# Side-chain preferences of a minibinder against a YbjN domain-containing protein

The target was a YbjN domain-containing protein from Actinomycetes. Its site comprised two helical stretches and an N-terminal loop, forming a nonpolar patch bordered by polar and charged residues.

Target sequence: MALEAPEIGYDLVKQLLEQMELKYVEDQGDVVVPWESLRMYFVFRGEGDQRVFSVRSFYERRYSVEQKPRLLEILDDWNRGTLWPKAYSETSDDGTVHVVAESHYLVGVAISPEAFAHSMVSWVRAGVDFNNWLADQP

Starting binder, 79 residues: GYTKKVKKLLKMVYDNSDDKDFMKAVEKLSKKDFLQLWVGIVYKIILLYDEIEENPGSEDAKEYKKRLKRYQRILELIR

Computed backbone of the complex, before any changes:
């Protein structure tokens, strides 16, 4: 076969996760790592030069609406001090609040698969680090 | 996990085996096996950067920098 760098796609994502020894499932075409305290999604969306890769983490901890102002301050502190992921709150229809963190990479233009791999590994680590950091906030 | 063929090739990289023998074997790989090899090499590079960054002046970091150059050279060969 011709020696060509891997395509940036779900096969590369899955192989990277396997290398990191992370269990994953496939859910409606997306790749998901389901930890007890967070679910991390690996998603490609868009086509052509608008194609975007995203790592989106949904944290299991729930907050009340009364806790939301404090939570927003905590999240702002994270966002001010770190390059990724960006973290924000979502309020569900039942009135509970949870945290989402995400990182995005435009992959529709020419990019290095090596740079993609470095970024994805960094984002997986950061998503887990954020979970631990958030748990330590008073 | 890696296939036996990919494990052997990763060991050849670690052992700094002859490039010509390595490349002959790589050229025979399936796309799936090549993906495993490629990711294995790139992930090792990532880990070596981490180890060096944690203790940049240490004696261990000197060895890690030597290994990093070896893996980077191999990545260029299969590029």
């Amino acid at each position: 076969m011709a020696l060509e760098a891997p395509e940036i796609g779900y096969d590369l994502v899955k192989q990277l996760l396997e290398q990191m020894e992370l269990k994953y499932v496939e859910d409606q075409g997306d790749v998901v790592v389901p930890w007890e305290s967070l679910r991390m999604y690996f998603v490609f969306r868009g086509e052509g030069d608008q194609r975007v890769f995203s790592v989106r983490s949904f944290y299991e901890r729930r907050y009340s609406v009364e806790q939301k102002p404090r939570l927003l301050e905590i999240l702002d502190d994270w966002n001010r001090g770190t390059l990724w992921p960006k973290a924000y709150s979502e309020t569900s229809d039942d009135g509970t609040v949870h945290v989402v963190a995400e990182s995005h990479y435009l992959v529709g233009v020419a990019i290095s698969p090596e740079a993609f791999a470095h970024s994805m590994v960094s984002w997986v680590r950061a998503g887990v680090d954020f979970n631990n950091w958030l748990a330590d906030q008073p | 996990g890696y296939t036996k063929k990919v494990k052997k090739l990763l060991k050849m990289v670690y052992d700094n085996s002859d490039d010509k023998d390595f490349m002959k074997a790589v050229e025979k790989l399936s796309k799936k096996d090549f993906l495993q090899l490629w990711v294995g090499i790139v992930y090792k590079i990532i880990l070596l950067y981490d180890e060096i960054e944690e203790n940049p002046g240490s004696e261990d970091a000197k060895e890690y920098k030597k290994r990093l150059k070896r893996y980077q050279r191999i990545l260029e060969l299969i590029r």

The binder's third helix lay across target residues L12, L16, M20, A117 and V121, while its C-terminal end reached target E114. All structures were computed, and every change in binding was a model's assessment of the predicted interface, not a measurement.

Each candidate was made from the best design so far, called the baseline. Below, positions and mutations refer to the binder, whereas residues written like Q19 belong to the target unless marked otherwise.

## Candidate 1

The mutations were Y to L at position 2, V to L at 39, D to Y at 50 and I to R at 78. Originally, position 2 hydrogen-bonded to Q19, 39 touched Q15, L16 and Q19, 50 formed a salt bridge with R125, and 78 grazed L3.

Predicted engagement of the target waned sharply. The binder shifted, L12 met position 39 instead of 35 and 38, and the new tyrosine hydrogen-bonded to S122. Altered packing and the lost salt bridge may both have contributed.

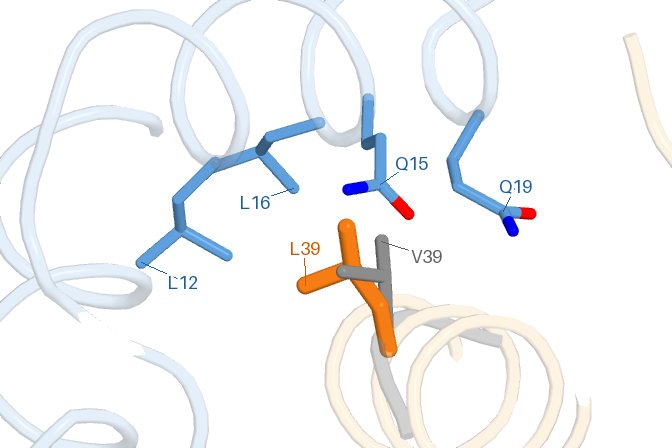
V to L at position 39 beside L12, Q15, L16 and Q19, with the old side chain gray, the new orange and target residues blue. In every panel, a dashed line is a polar contact in that particular model; a bond that most other predictions lack is treated as absent in the text.

## Candidate 2

Y to F at positions 2 and 43 accompanied F to Y at 34. Both tyrosines had contacted Q19, with 43 also reaching M20 and V121, while 34 touched L3.

This variant was predicted to bind worse. Position 34 added E4 and 43 kept its partners, so the lost hydrogen bond from position 2 was a possible cost.

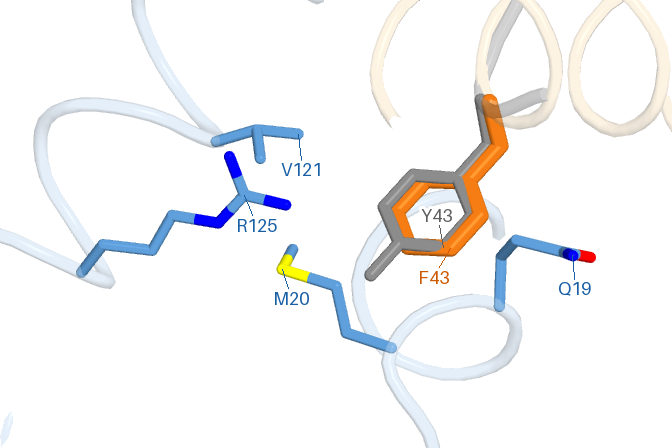
Y to F at position 43, with Q19, M20, V121 and R125.

## Candidate 3

Y to L at positions 2 and 43 replaced the same Q19 neighbours, alongside F to Y at 34, which had touched L3.

The computed verdict was improved binding, and this became the baseline. Position 34 hydrogen-bonded to the E4 backbone, 43 exchanged V121 for L16, and the binder backbone at 36 and 40 gained hydrogen bonds to Q19. Only the leucines distinguished it from candidate 2, suggesting that smaller side chains let Q19 settle against the helix.

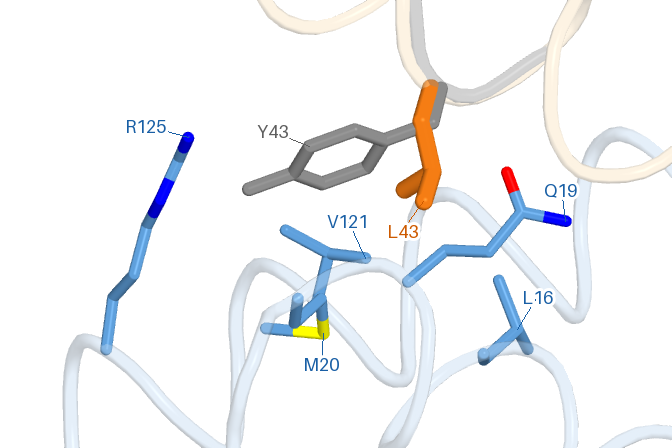
Y to L at position 43, with L16, Q19, M20 and V121.

## Candidate 4

This candidate combined Y to D at position 34, Q to R at 36, W to D at 38 and Y to F at 49. The tryptophan had spanned P6, L12, P113, E114 and A117; the others touched E4, Q15 and H118, respectively.

Modelled engagement fell steeply. The binder adopted another pose, with 34, 36 and 38 disengaged, plausibly because a small, charged aspartate could not replace a broad aromatic ring.

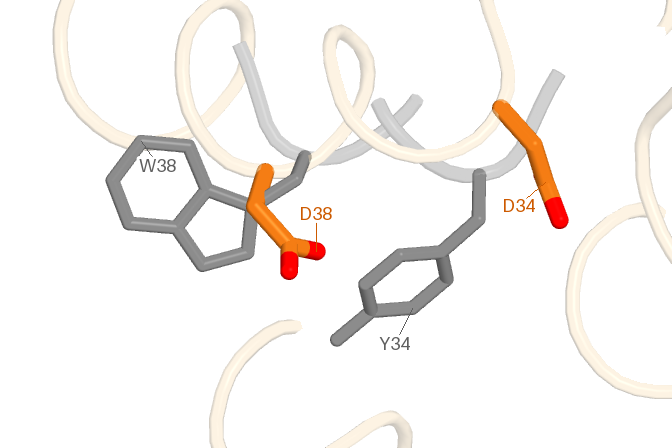
W to D at position 38 and Y to D at 34, with the old binder laid onto the new pose.

## Candidate 5

E to M at position 27 joined L to F at 35 and L to W at 43. Position 27 had no stable partner, 35 covered P6, D11, L12 and Q15, and 43 touched L16, Q19 and M20.

The variant was expected to bind far worse. The methionine reached M1 and the tryptophan bonded to the Q19 backbone, but position 40 lost its hydrogen bond, perhaps through crowding.

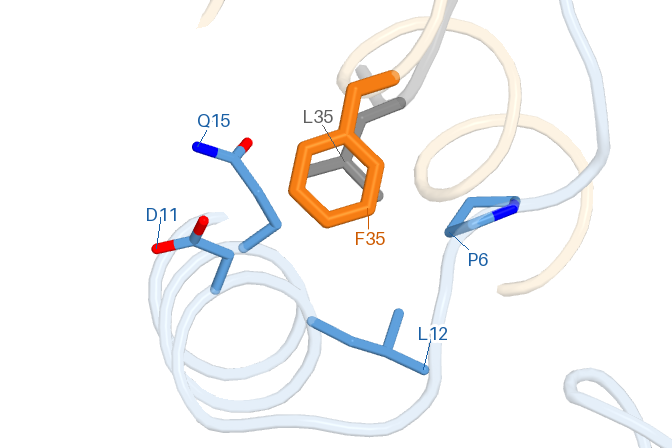
L to F at position 35, with P6, D11, L12 and Q15.

## Candidate 6

The mutations were E to K at position 27, L to F at 35, V to A at 39 and R to N at 79. Positions 35 and 39 had shared Q15, and 79 paired with E114.

In the prediction, binding worsened greatly. Alanine fell short of L16, and the E114 salt bridge became a hydrogen bond; either could have mattered.

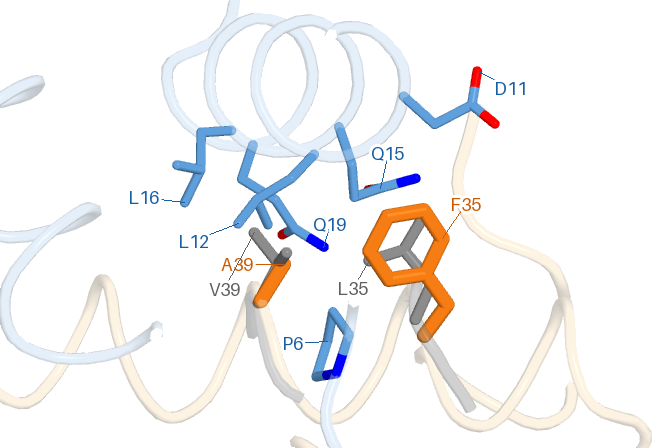
L to F at position 35 and V to A at 39, with L12, Q15, L16 and Q19.

## Candidate 7

L to W at position 35 and D to L at 50 altered partners of L12 and R125, while L to I at 77 lay outside the interface.

Computed engagement waned. The tryptophan left L12 and Q15 for E7, and leucine rested against R125, probably without repaying the lost charge pair.

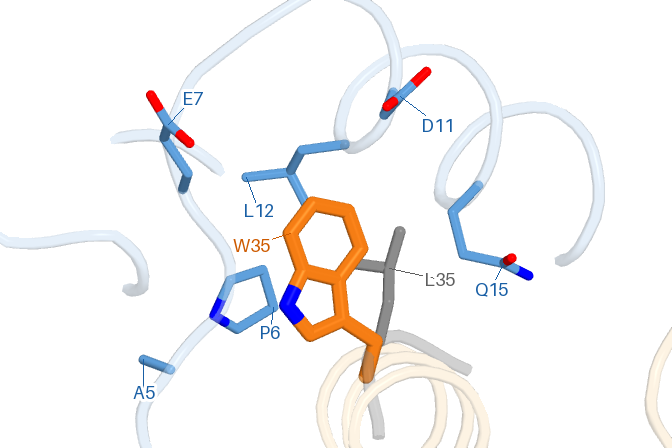
L to W at position 35, with P6, E7, D11 and L12.

## Candidate 8

This candidate carried Q to R at position 36, V to A at 39, D to E at 50 and L to F at 75. The first two had contacted Q15 and Q19, the others R125 and E114.

It was predicted to bind far worse. Alanine lost L16 and Q19 while the other three kept their partners, pointing tentatively to underpacking at 39.

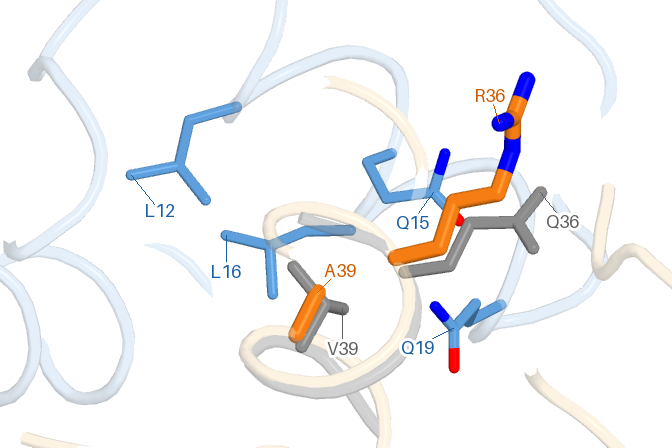
V to A at position 39 and Q to R at 36, with Q15, L16 and Q19.

## Candidate 9

L to A at position 2, L to K at 35 and L to F at 43 replaced leucines touching Q19, L12 and L16, respectively.

The modelled verdict was much weaker binding. Alanine disengaged, lysine retained only P6, and position 36 lost its bond to Q19. Poorer packing around Q19 was a plausible cause.

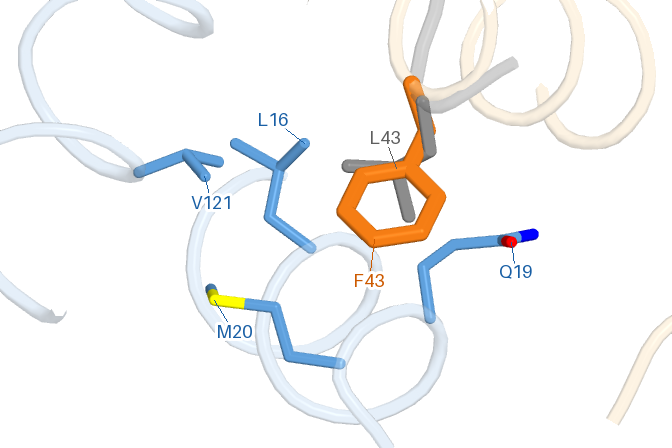
L to F at position 43, with L16, Q19, M20 and V121.

## Candidate 10

Y to M at position 34, V to N at 39 and D to Y at 50 changed the partners of E4, L16 and R125.

Predicted engagement dropped sharply, and the binder could not be placed reliably. A polar amide facing L16 may have been unfavorable, though no contacts could confirm this.

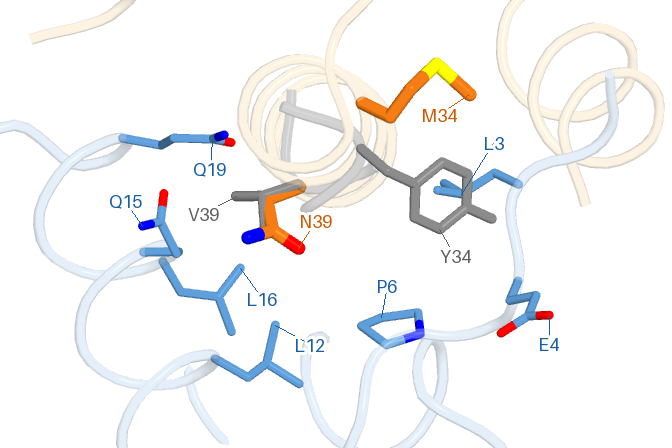
V to N at position 39 and Y to M at 34, with E4, Q15, L16 and Q19.

## Candidate 11

L to H at position 35 and D to F at 50 replaced partners of L12 and R125. S to A at 17 and Y to H at 71 lay outside the interface.

The variant was modelled to bind about as well and was not retained. Histidine 35 bonded to the E4 backbone, and phenylalanine covered V121, S122 and R125. These gains perhaps offset the lost salt bridge and reduced packing on L12.

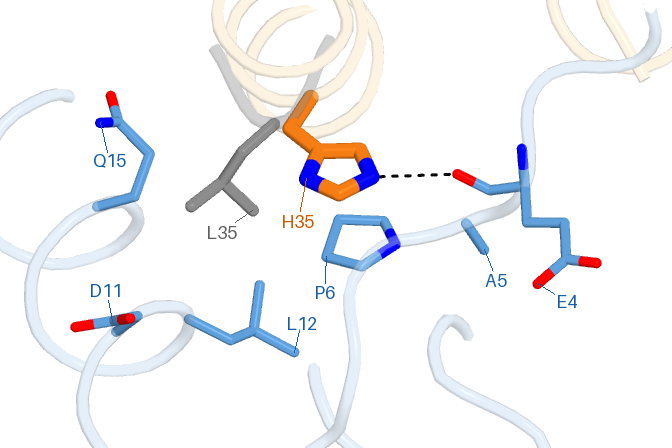
L to H at position 35, with E4, P6, D11 and L12.

## Candidate 12

The mutations were W to R at position 38, V to Y at 39, G to L at 40 and R to K at 79. The first two had covered the nonpolar patch, 40 bonded to Q19, and 79 paired with E114.

Computed binding worsened severely, with no dependable placement. Added charge and bulk at the centre of the interface were probably hard to accommodate.

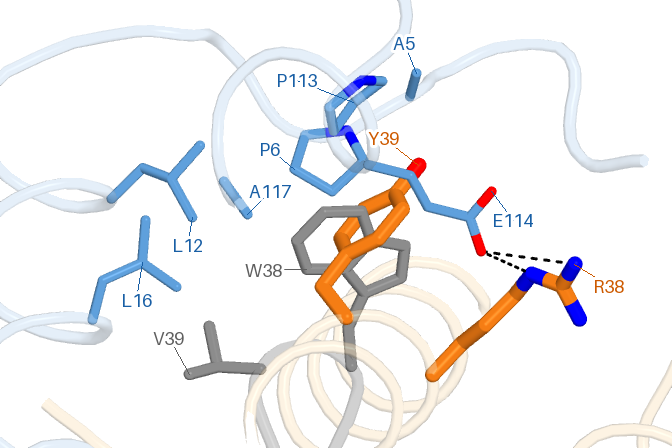
V to Y at position 39 and W to R at 38, with P6, L12, L16 and A117.

## Candidate 13

This candidate combined S to N at position 30, D to F at 50, E to D at 54 and R to K at 79. Positions 50 and 79 had paired with R125 and E114; the others lacked stable partners.

Predicted engagement intensified, and all four mutations entered the baseline. Phenylalanine again covered V121, S122 and R125, but now the aspartate at 54 supplied a salt bridge to R125, while lysine kept E114. The likely benefit was added packing without sacrificing a charge pair, although no mutation was isolated.

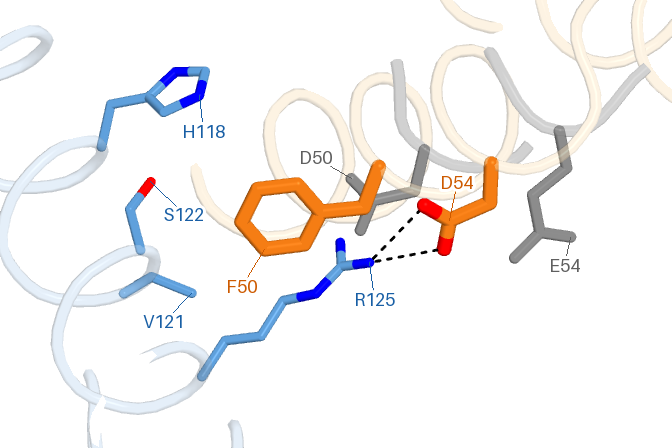
D to F at position 50 and E to D at 54, with H118, V121, S122 and R125.

## Candidate 14

V to L at position 26 accompanied Q to R at 36, F to H at 50 and L to F at 75. Position 26 had no regular partner; the others touched Q15, V121 and E114, respectively.

The variant was expected to bind worse. Leucine reached L3 and histidine hydrogen-bonded to R125, but lost packing on V121 and S122 may have outweighed both.

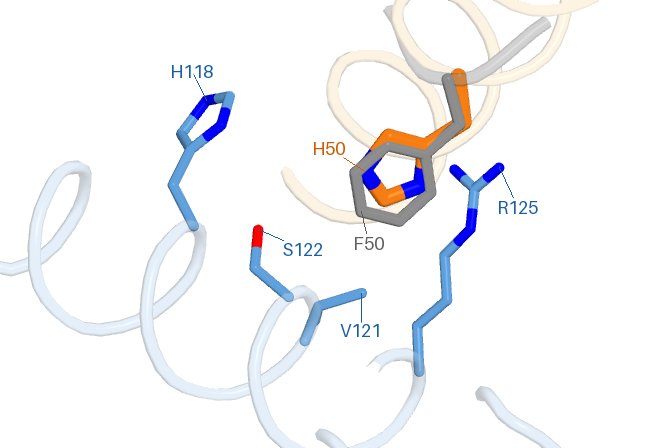
F to H at position 50, with V121, S122 and R125.

## Candidate 15

L to I at position 2, L to G at 35 and L to F at 75 replaced leucines against Q19, L12 and E114.

Predicted binding held roughly steady, and the baseline stayed. Positions 2 and 75 kept their partners, whereas glycine only grazed P6 and position 38 lost L12 and A117. The contacts did not explain this tolerance.

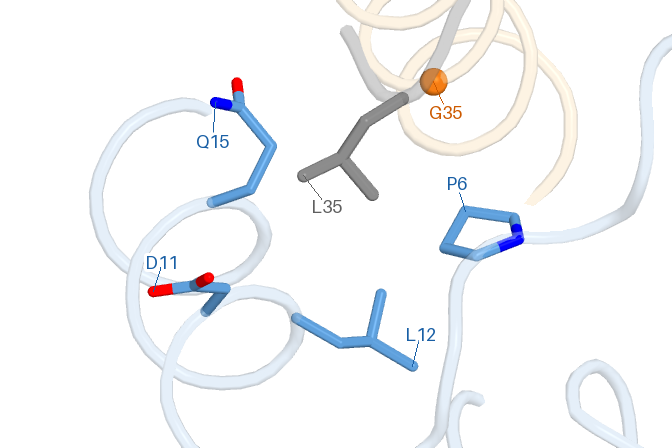
L to G at position 35, with P6, D11, L12 and Q15.

## Candidate 16

L to Y at position 43, F to D at 50, D to E at 54 and K to R at 79 restored starting residues. The outgoing side chains had packed against V121 (43 and 50) or formed salt bridges (54 and 79).

Modelled engagement waned. The R125 bridge returned to position 50 and arginine 79 missed E114, so the loss of ring packing and one charge pair probably contributed.

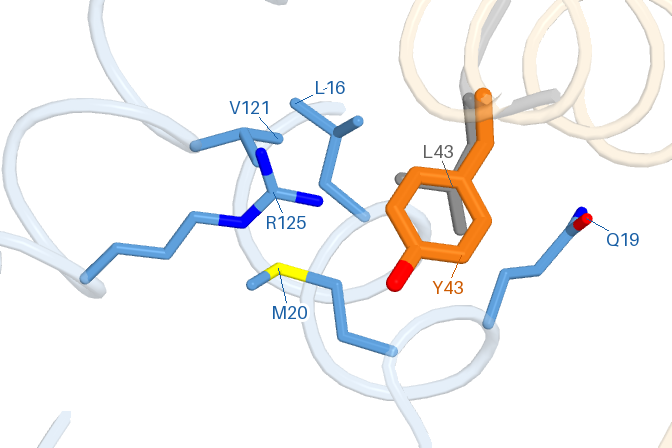
L to Y at position 43, with Q19, M20 and V121.

## Candidate 17

The mutations were L to I at position 2, V to F at 39, G to R at 40 and L to E at 75. The first three had contacted Q19, and the fourth E114.

This variant was predicted to bind far worse. In a different pose, phenylalanine met L16 and V121, and glutamate paired with R125. Bulk at 39 and 40 may have prevented a close approach to Q19.

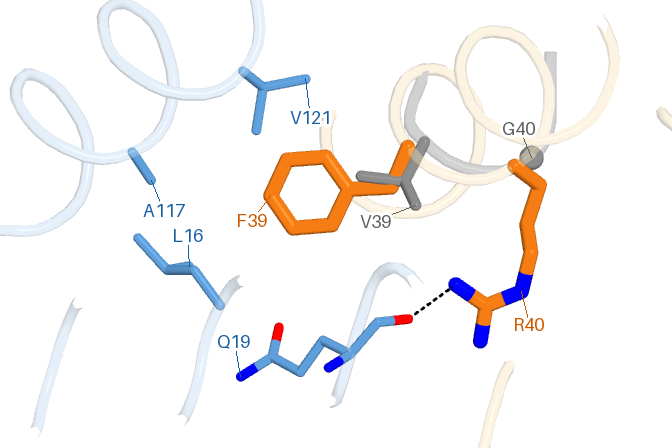
V to F at position 39 and G to R at 40, with L16, Q19 and V121 and the old binder laid onto the new pose.

## Candidate 18

This candidate carried L to F at position 2, Y to V at 34, L to N at 43 and F to Y at 50. These had touched Q19, L3, M20 and V121, respectively.

The computed verdict was far weaker binding, and no trustworthy pose emerged. Asparagine may have suited M20 and V121 poorly, but the cause remained unresolved.

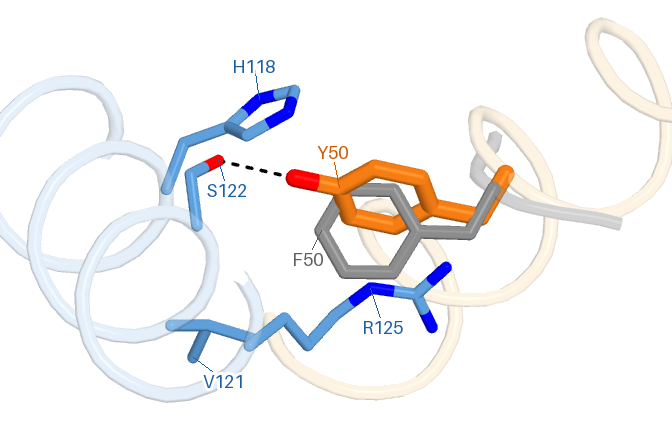
F to Y at position 50, with H118, V121, S122 and R125.

## The resulting design and the target's preferences

Candidate 13, which also carried the mutations of candidate 3, was the best design. Its interface was confidently modelled, and its predicted binding was far better than that of the starting binder.

Final sequence: GLTKKVKKLLKMVYDNSDDKDFMKAVEKLNKKDYLQLWVGIVLKIILLYFEIEDNPGSEDAKEYKKRLKRYQRILELIK

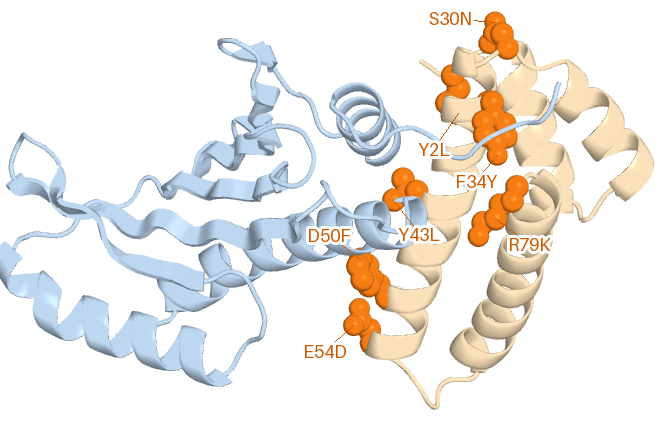
The final complex, with the target pale blue, the binder pale orange and side chains that differ from the start as orange spheres.

Because mutations came in groups, preferences at single positions remained inferences. The predictions favored a nonpolar face on the third helix, with binder W38 spanning both target helices and binder V39 against L16. Every candidate that replaced either fared far worse, whether the substitute at 39 was smaller, larger or polar. Around Q19, they favored an aliphatic residue at position 2, glutamine at 36, glycine at 40 and leucine at 43.

Further along, binder I46 and Y49 lay against H118. The preferred arrangement there placed phenylalanine at 50 over V121 and aspartate at 54 beside R125, with a positive side chain at 79 near E114. Position 35 tolerated histidine or glycine, although phenylalanine, tryptophan and lysine appeared there only in candidates predicted to be weaker. The predictions also argued against charge at 38, bulk at 40, aromatic or polar residues at 43, and tyrosine at 50.